The target is an HTH arsR-type domain-containing protein from Desulfurobacteriaceae.

Target sequence: MKPQEFIEALRVLSDETRIRILKILEEGPAYLCQITAVLGFSPSTVSVHMKKLKQFGFVEDRKEGIKVLFNLSEPKNENLREILKSVLREAEEFPTVKGDRIKLKEATLDRVCPLGGEGEEEEG

Starting nanobody, numbered sequentially along its chain: EVQLVESGGGLVQAGGSLRLSCAASGSITGINSVGWYRQAPGKQRVVVASILRSGILQYSNSVKGRFTISRDNAKNTVYLQMNSLKPEDTAVYYCWLYDGIWTRYWGQGTQVTVSS

Predicted starting complex, target first:
């Protein structure tokens, strides 16, 4: 990994909103609308954060019809993997992370996503 | 690789109960979260219940108060107790595991059919 890429990856991890996203995904896989509902930001704001996290392999996505499911990923760089683990361990005690867990209980697909009811069509 | 086998489905009249089991071939003690989704013919899968890493229980609105998810790590099994069943609950039910990186889905599922 080039030094500038490594520094950029650290900048991505240095944002509390992105740390909160990573802690949400540590709990379980989540759709974008679930993440936005927990964080209280706009979908476009959260989408920008997700793109930054994907850039360095901290998260990945899978298409499920018109929706995108996110999960944690392991960056290829071993030192970044260890740094990520340490960041997530430190964040366990963040008041914001604890608050997000309370909200996450009710942030199910059918409650917080516009097309989250049963029988939602997949994009073909 | 961990394999999952769902069982306990069947035909039941509306108002009835079923208990689904999901047996894992390996340990689930270190698994971040577990859950159940269902898929009716021609429809997208919908997550109906889950247990998150911190122990938080989630239920969809359509099943809250009627379904109870549990896990028994010693038996490597996830359960779904389904009470007060409705025709709308008719679907193939699958369990899933999330290890923090990947969600794994296995088996053919177990069919639940609720007649009115």
């Amino acid at each position: 990994m080039k030094p500038q890429e490594f520094i950029e990856a650290l900048r991505v991890l240095s944002d509390e909103t992105r740390i909160r996203i990573l802690k949400i995904l540590e709990e379980g896989p989540a759709y974008l609308c679930q993440i936005t509902a927990v964080l209280g930001f706009s979908p476009s704001t959260v989408s920008v954060h997700m793109k930054k996290l994907k850039q360095f392999g901290f998260v990945e996505d899978r298409k499920e019809g018109i929706k995108v499911l996110f999960n944690l990923s392991e960056p290829k760089n071993e030192n970044l993997r260890e740094i990520l683990k340490s960041v997530l361990r430190e964040a366990e005690e963040f008041p914001t992370v604890k608050g997000d867990r309370i909200k996450l209980k009710e942030a199910t697909l059918d409650r917080v996503c516009p097309l989250g009811g049963e029988g939602e069509e997949e994009e073909g | 690789e961990v394999q999952l086998v769902e069982s306990g489905g069947g035909l039941v009249q509306a108002g009835g109960s079923l208990r689904l089991s999901c047996a894992a071939s390996g340990s689930i003690t270190g698994i971040n979260s577990v859950g159940w989704y269902r898929q009716a013919p021609g429809k997208q899968r919908v997550v109906v219940a889950s247990i998150l890493r911190s122990g938080i229980l989630q239920y969809s609105n359509s099943v809250k108060g009627r379904f109870t998810i549990s896990r028994d790590n010693a038996k490597n099994t996830v359960y779904l107790q389904m009470n007060s069943l409705k025709p709308e609950d008719t679907a193939v039910y699958y369990c899933w595991l999330y290890d923090g990186i990947w969600t794994r889905y296995w088996g053919q599922g177990t069919q639940v059919t609720v007649s009115s």

All structures and outcomes here are computed predictions, untested by experiment.

Problem. Binder Arg53 forms salt bridges with target Glu26, Glu27 and Glu92, but also lies near the positive Lys23 and Arg101. What does Arg53Gln do?

Solution. Predicted affinity is lower. Glutamine keeps the packing and the backbone hydrogen bonds to target Glu27 but loses the salt bridges, which apparently outweigh the nearby repulsion.

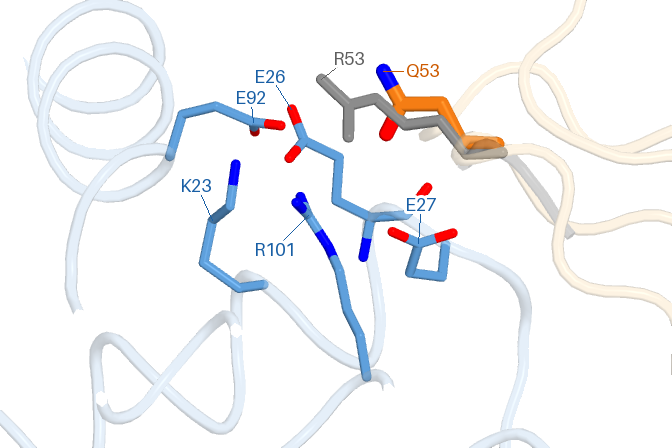
Arg53Gln, with the old side chain gray, the new one orange, and target Lys23, Glu26, Glu27, Glu92 and Arg101 blue. In every panel, a dashed line is a polar contact in that particular model; a bond that most other predictions lack is treated as absent in the text.

Problem. Binder Arg53 also packs against target Glu26 and Glu27. How does an aromatic ring fare there, in Arg53Tyr?

Solution. This variant is expected to be a weaker binder. Tyrosine preserves that packing, but the salt bridges go and binder Tyr98 loses contacts. Again, the missing charge is the likely cause.

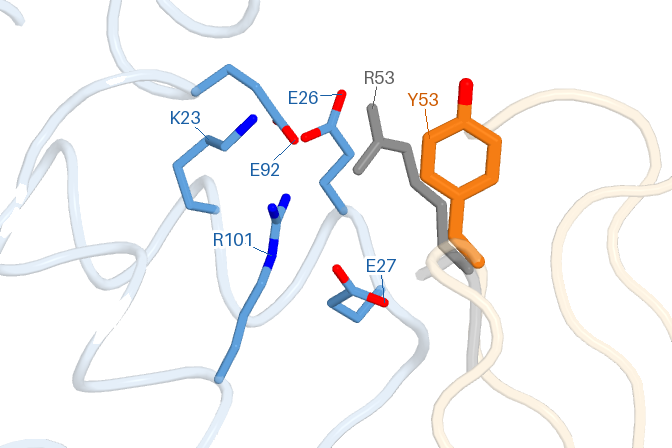
Arg53Tyr amid target Lys23, Glu26, Glu27, Glu92 and Arg101.

Problem. Binder Ser33 hydrogen-bonds to the backbone of target Glu27, while Leu52 rests against target Glu27 and Leu104. What follows from Ser33Tyr+Leu52Ala?

Solution. By the model, the variant is far less likely to bind, and it has no reliable pose. Added bulk at 33 or lost hydrophobic packing at 52 could be responsible.

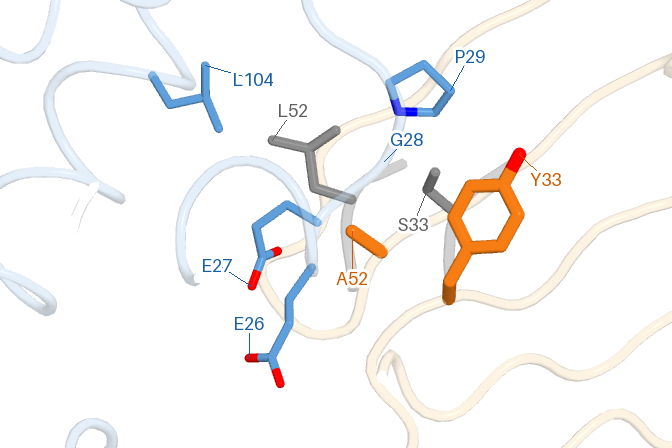
Ser33Tyr+Leu52Ala with target Glu26, Glu27, Gly28, Pro29 and Leu104.

Problem. Binder Ser54 hydrogen-bonds to target Glu27 through both backbone and side chain. What happens with Ser54Tyr?

Solution. Predicted affinity falls. The ring lies against target Glu27 and Arg101, both hydrogen bonds vanish, and the binder shifts. Packing seems a poor substitute for serine's close polar fit.

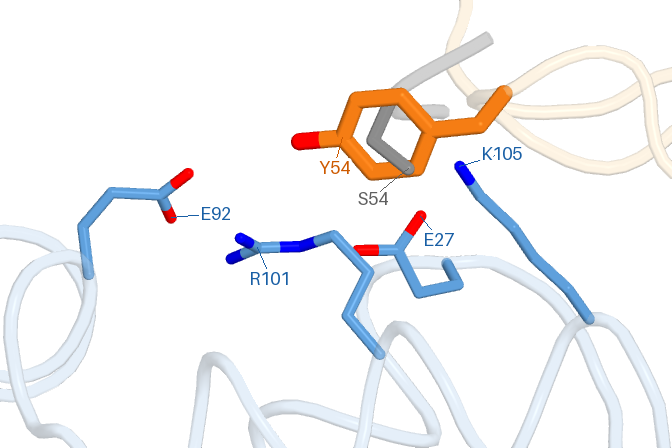
Ser54Tyr beside target Glu27, Glu92, Arg101 and Lys105.

Problem. Binder Ile56 touches target Arg101 and Lys105. Binder Gln58 touches target Lys105 and Thr108 and hydrogen-bonds to the Leu104 backbone. What should we expect from Ile56Glu+Gln58Thr?

Solution. A much weaker binder is predicted, with no dependable placement. Glutamate might seem suited to these basic neighbours, but isoleucine may be using their hydrocarbon stems, and threonine may be too short to replace glutamine. The two effects cannot be separated.

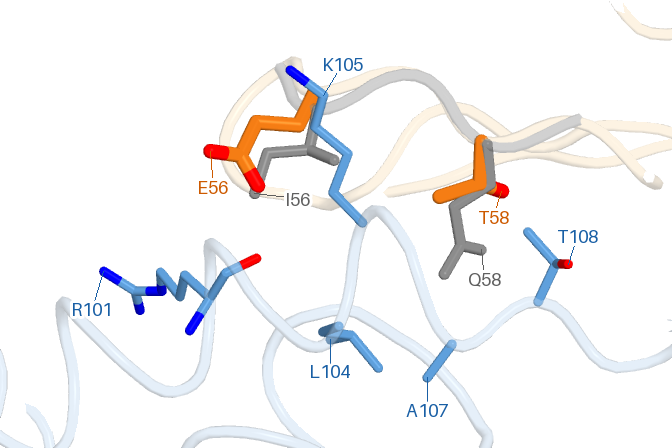
Ile56Glu+Gln58Thr along target Arg101, Leu104, Lys105, Ala107 and Thr108.

Problem. Binder Gly30 has no lasting target contact, and Ile101 makes a backbone hydrogen bond to target Asn71. Where does Gly30Ser+Ile101Ser lead?

Solution. Predicted affinity is higher, and this variant becomes the parent sequence. Neither serine steadily touches the target. The pose shifts, bringing binder Trp102 against target Gly28 and binder Ile56 against target Glu27, while binder Asn32 and Ser33 lose hydrogen bonds. These contacts do not clearly explain the gain or single out either mutation.

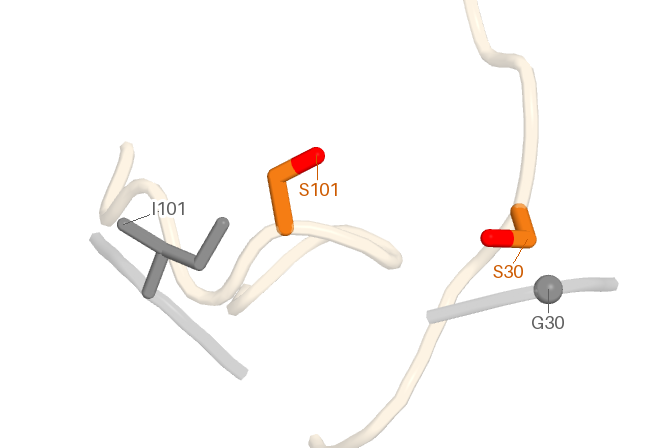
Gly30Ser+Ile101Ser, with the earlier binder superimposed on the variant's pose.

Problem. Binder Leu52 contacts target Glu27 and Leu104, and the backbone of binder Tyr59 hydrogen-bonds to target Arg111. What is the effect of Leu52Met+Tyr59Pro?

Solution. Predicted affinity is far lower. Methionine keeps leucine's partners, but Pro59 loses touch with the target and the binder docks differently. Proline, which lacks an amide hydrogen and restricts the backbone, is the likelier culprit, though it is not tested alone.

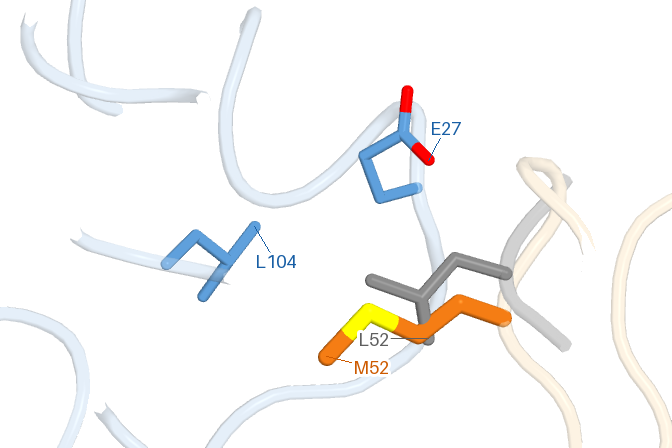
Leu52Met with target Glu27 and Leu104.

Problem. Binder Ser54 hydrogen-bonds to target Glu27, and Ile56 now touches target Glu27, Arg101 and Lys105. How does Ser54Tyr+Ile56Asp compare?

Solution. The model finds it much less likely to bind and cannot place it with confidence. Tyrosine probably sacrifices serine's hydrogen bonds again, while aspartate would put a negative charge near target Glu27.

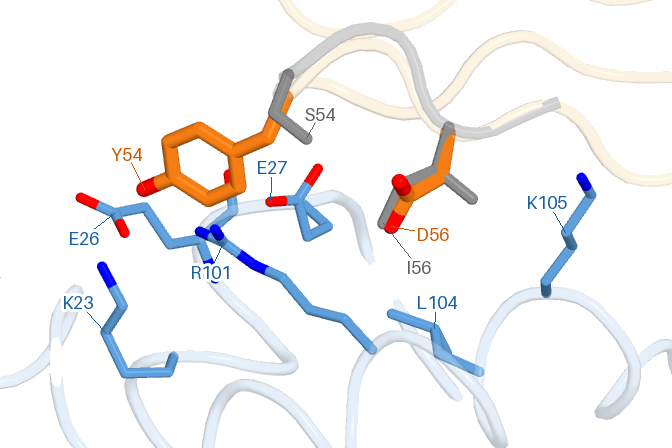
Ser54Tyr+Ile56Asp overlaid on the parent pose, near target Glu27, Arg101, Leu104 and Lys105.

Problem. Binder Tyr98 leans on target Pro29, while binder Ser54 holds target Glu27. What comes of Ser54Asn+Tyr98Ile?

Solution. The variant is expected to bind far more weakly, and no trustworthy pose emerges. Asparagine may not reproduce serine's bonding geometry, and isoleucine offers the proline no flat ring. Either could matter.

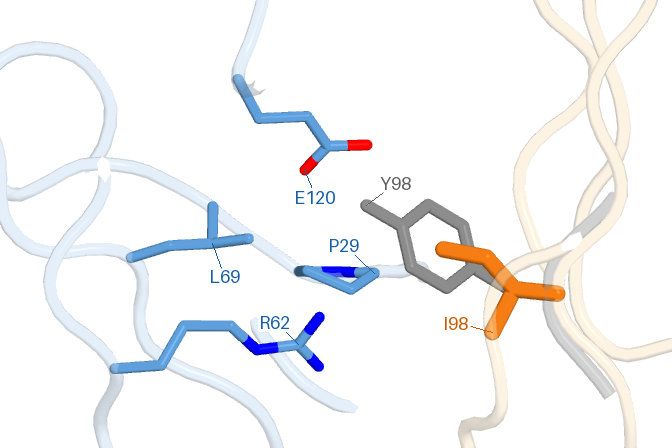
Tyr98Ile overlaid on the parent pose, with target Pro29, Arg62, Leu69 and Glu120.

Problem. Binder Arg53 now forms a salt bridge with target Glu26 and hydrogen-bonds to its backbone. Binder Trp102 touches target Gly28, Pro29 and Asn71, and its backbone bonds to target Arg62. What does Arg53Lys+Trp102Phe do?

Solution. Predicted affinity drops. Lysine retains the salt bridge but not the bond to the Glu26 backbone, and Phe102 moves to target Leu72, Ser73 and Glu74 as the pose shifts. Preserving charge and aromatic character is apparently not enough for this pair.

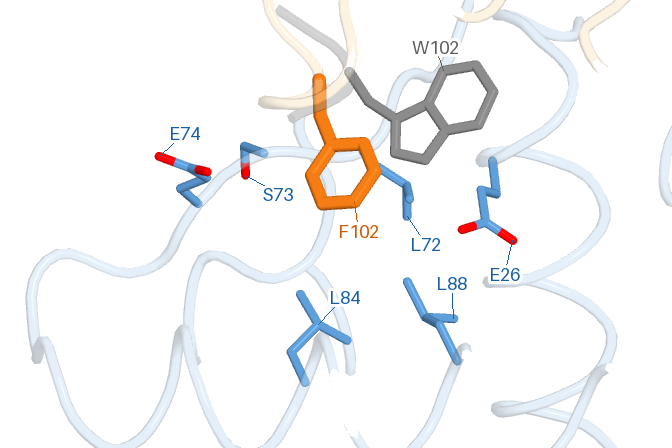
Trp102Phe in the variant's pose, with target Glu26, Leu72, Ser73, Glu74, Leu84 and Leu88.

Problem. Binder Leu52 sits against target Glu27 and Leu104, and Trp102 against target Gly28, Pro29 and Asn71. What about Leu52His+Trp102Ser?

Solution. Binding is far less likely, by the model, which settles on no clear arrangement. Making both hydrophobic side chains more polar plausibly undermines two packing sites at once.

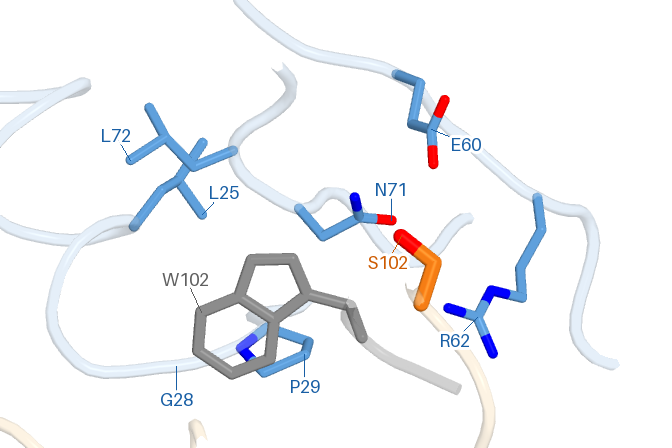
Trp102Ser overlaid on the parent pose, near target Gly28, Pro29, Arg62 and Asn71.

Problem. The hydroxyl of binder Ser54 bonds to the acidic target residue Glu27. How does a positive charge fare here, in Ser54Arg?

Solution. Predicted affinity is much lower. Arginine gains salt bridges with target Glu27 and Glu92, but approaches target Lys23 and Arg101, and the pose shifts. Repulsion may contribute, and together with Ser54Tyr, the result suggests that this position needs a small side chain.

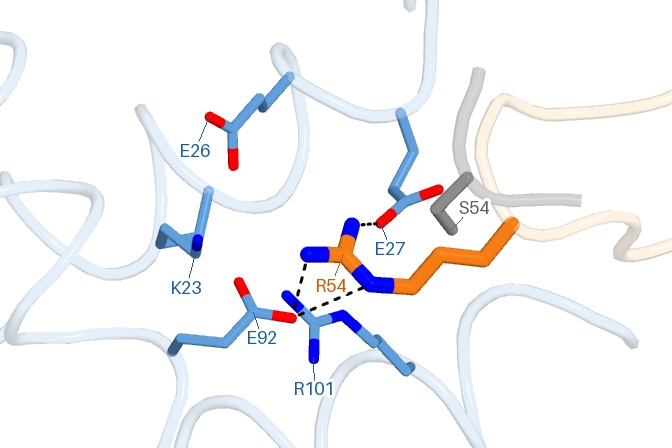
Ser54Arg among target Lys23, Glu26, Glu27, Glu92 and Arg101.

Problem. Binder Leu52 spans target Glu27 and Leu104. What changes when Leu52Ile moves its branch point?

Solution. A weaker binder is expected. Isoleucine touches target Glu27 but no longer Leu104, and the binder shifts. Although binder Arg53 regains salt bridges, leucine's shape seems to count for more.

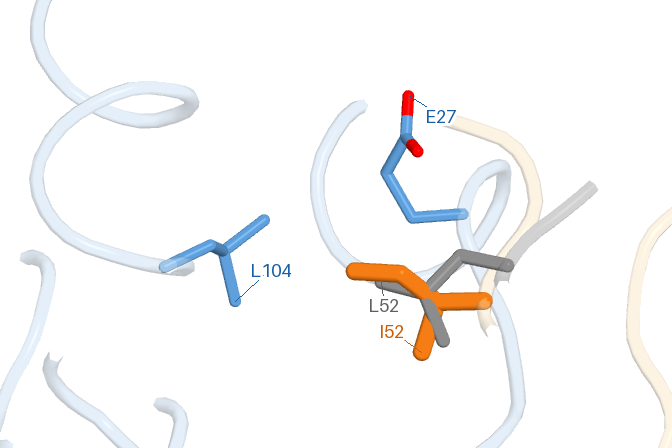
Leu52Ile beside target Glu27 and Leu104.

Problem. Binder Thr103, in CDR3, makes no consistent contact with the target. What, if anything, does Thr103Arg change?

Solution. The variant is more likely to bind, by the model, and becomes the parent sequence. Arg103 has no steady partner either, so the effect is probably indirect. The pose adjusts, and binder Ser33 and Arg53 recover hydrogen bonds to target Glu27, while some packing elsewhere is lost.

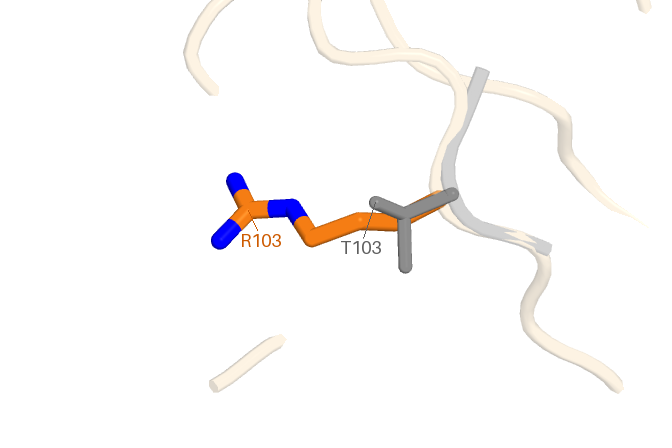
Thr103Arg, with the earlier binder superimposed on the variant's pose.

Problem. Binder Trp96 and Arg104 both touch target Pro29. Arg104 also contacts target Leu69, hydrogen-bonds to Asn71 and pairs with Glu64, close to the target's positive Arg62. What results from Trp96Thr+Arg104Leu?

Solution. Predicted affinity rises, and both mutations enter the parent sequence. Thr96 has no stable contact, and binder Leu104 keeps only target Pro29. Elsewhere, binder Val46 meets target Leu109, and the backbone of binder Ser62 bonds to target Asp110. Relief of crowding or repulsion may repay the lost salt bridge, but neither mutation can be credited alone.

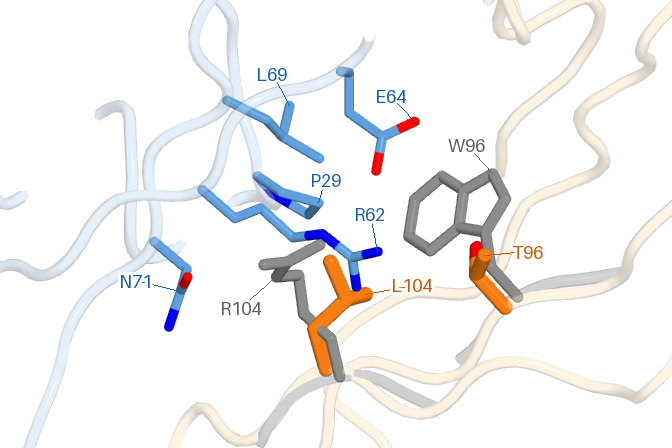
Trp96Thr+Arg104Leu with target Pro29, Arg62, Glu64, Leu69 and Asn71.

Problem. Binder Ser33 now only grazes target Glu27, Gly28 and Pro29, and binder Leu57 just brushes target Lys105. How does Ser33Tyr+Leu57Pro turn out?

Solution. It is expected to be a weaker binder. Tyr33 packs against target Gly28 and Pro29, but Pro57 has no steady contact, and binder Gln58 loses its packing with target Lys105. Proline may distort CDR2, although tyrosine could share the blame.

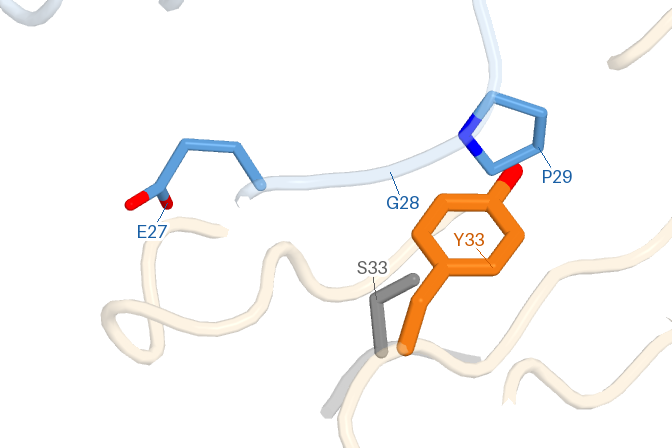
Ser33Tyr next to target Glu27, Gly28 and Pro29.

Problem. Binder Trp102 now lies against target Leu72, Ser73, Glu74, Leu84 and Leu88, its backbone bonded to Asn71. Binder Leu52 still touches target Glu27 and Leu104. What does Leu52Phe+Trp102Tyr bring?

Solution. Predicted affinity is lower. Phe52 keeps both partners. Tyr102 keeps the backbone bond but packs only against target Glu26 and Leu72. Lost hydrophobic contact with target Leu84 and Leu88 is a plausible cause, though extra bulk at 52 may contribute.

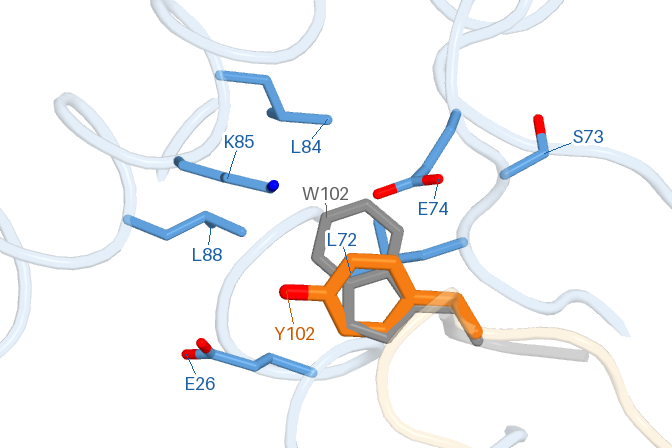
Trp102Tyr with target Glu26, Leu72, Ser73, Glu74, Leu84 and Leu88.

The best design overall carries Gly30Ser+Trp96Thr+Ile101Ser+Thr103Arg+Arg104Leu. It is expected to be a much stronger binder than the starting nanobody, and its interface is modelled with confidence.

Final sequence: EVQLVESGGGLVQAGGSLRLSCAASGSITSINSVGWYRQAPGKQRVVVASILRSGILQYSNSVKGRFTISRDNAKNTVYLQMNSLKPEDTAVYYCTLYDGSWRLYWGQGTQVTVSS

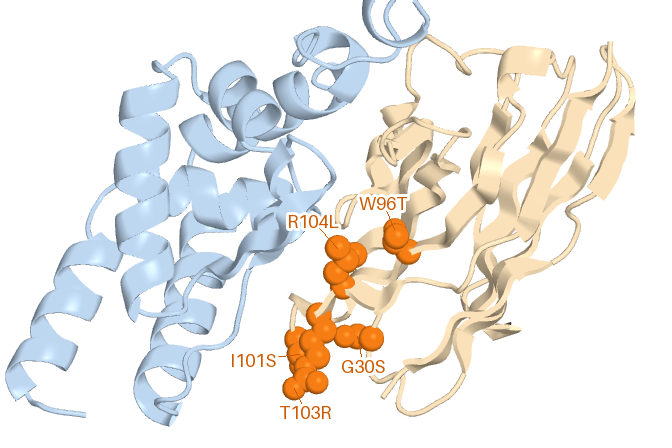
The final complex, with the target pale blue, the binder pale orange and the mutated side chains as orange spheres.

The predictions favor an intact CDR2 gripping target Glu26, Glu27 and the helix around Leu104. On the binder, that means leucine at 52 to reach the helix, arginine at 53 for the acidic cluster, and a small hydrogen-bonding serine at 54. Hydrophobic Ile56, polar Gln58 and the Tyr59 backbone extend the contact toward target Arg111, although their support comes only from paired mutations.

In CDR3, also on paired evidence, the predictions favor large aromatic side chains: Tyr98 against target Pro29, and Trp102 reaching target Leu84 and Leu88. The predicted gains come from variants that keep these anchors and change their neighbours, including smaller residues at binder positions 96 and 104 together, and arginine at 103.

The model disfavors bulky residues at binder position 54 and loss of the charge at 53, as well as variants with an acid at 56 or proline at 57 or 59. Added salt bridges alone do not ensure higher predicted affinity for this target.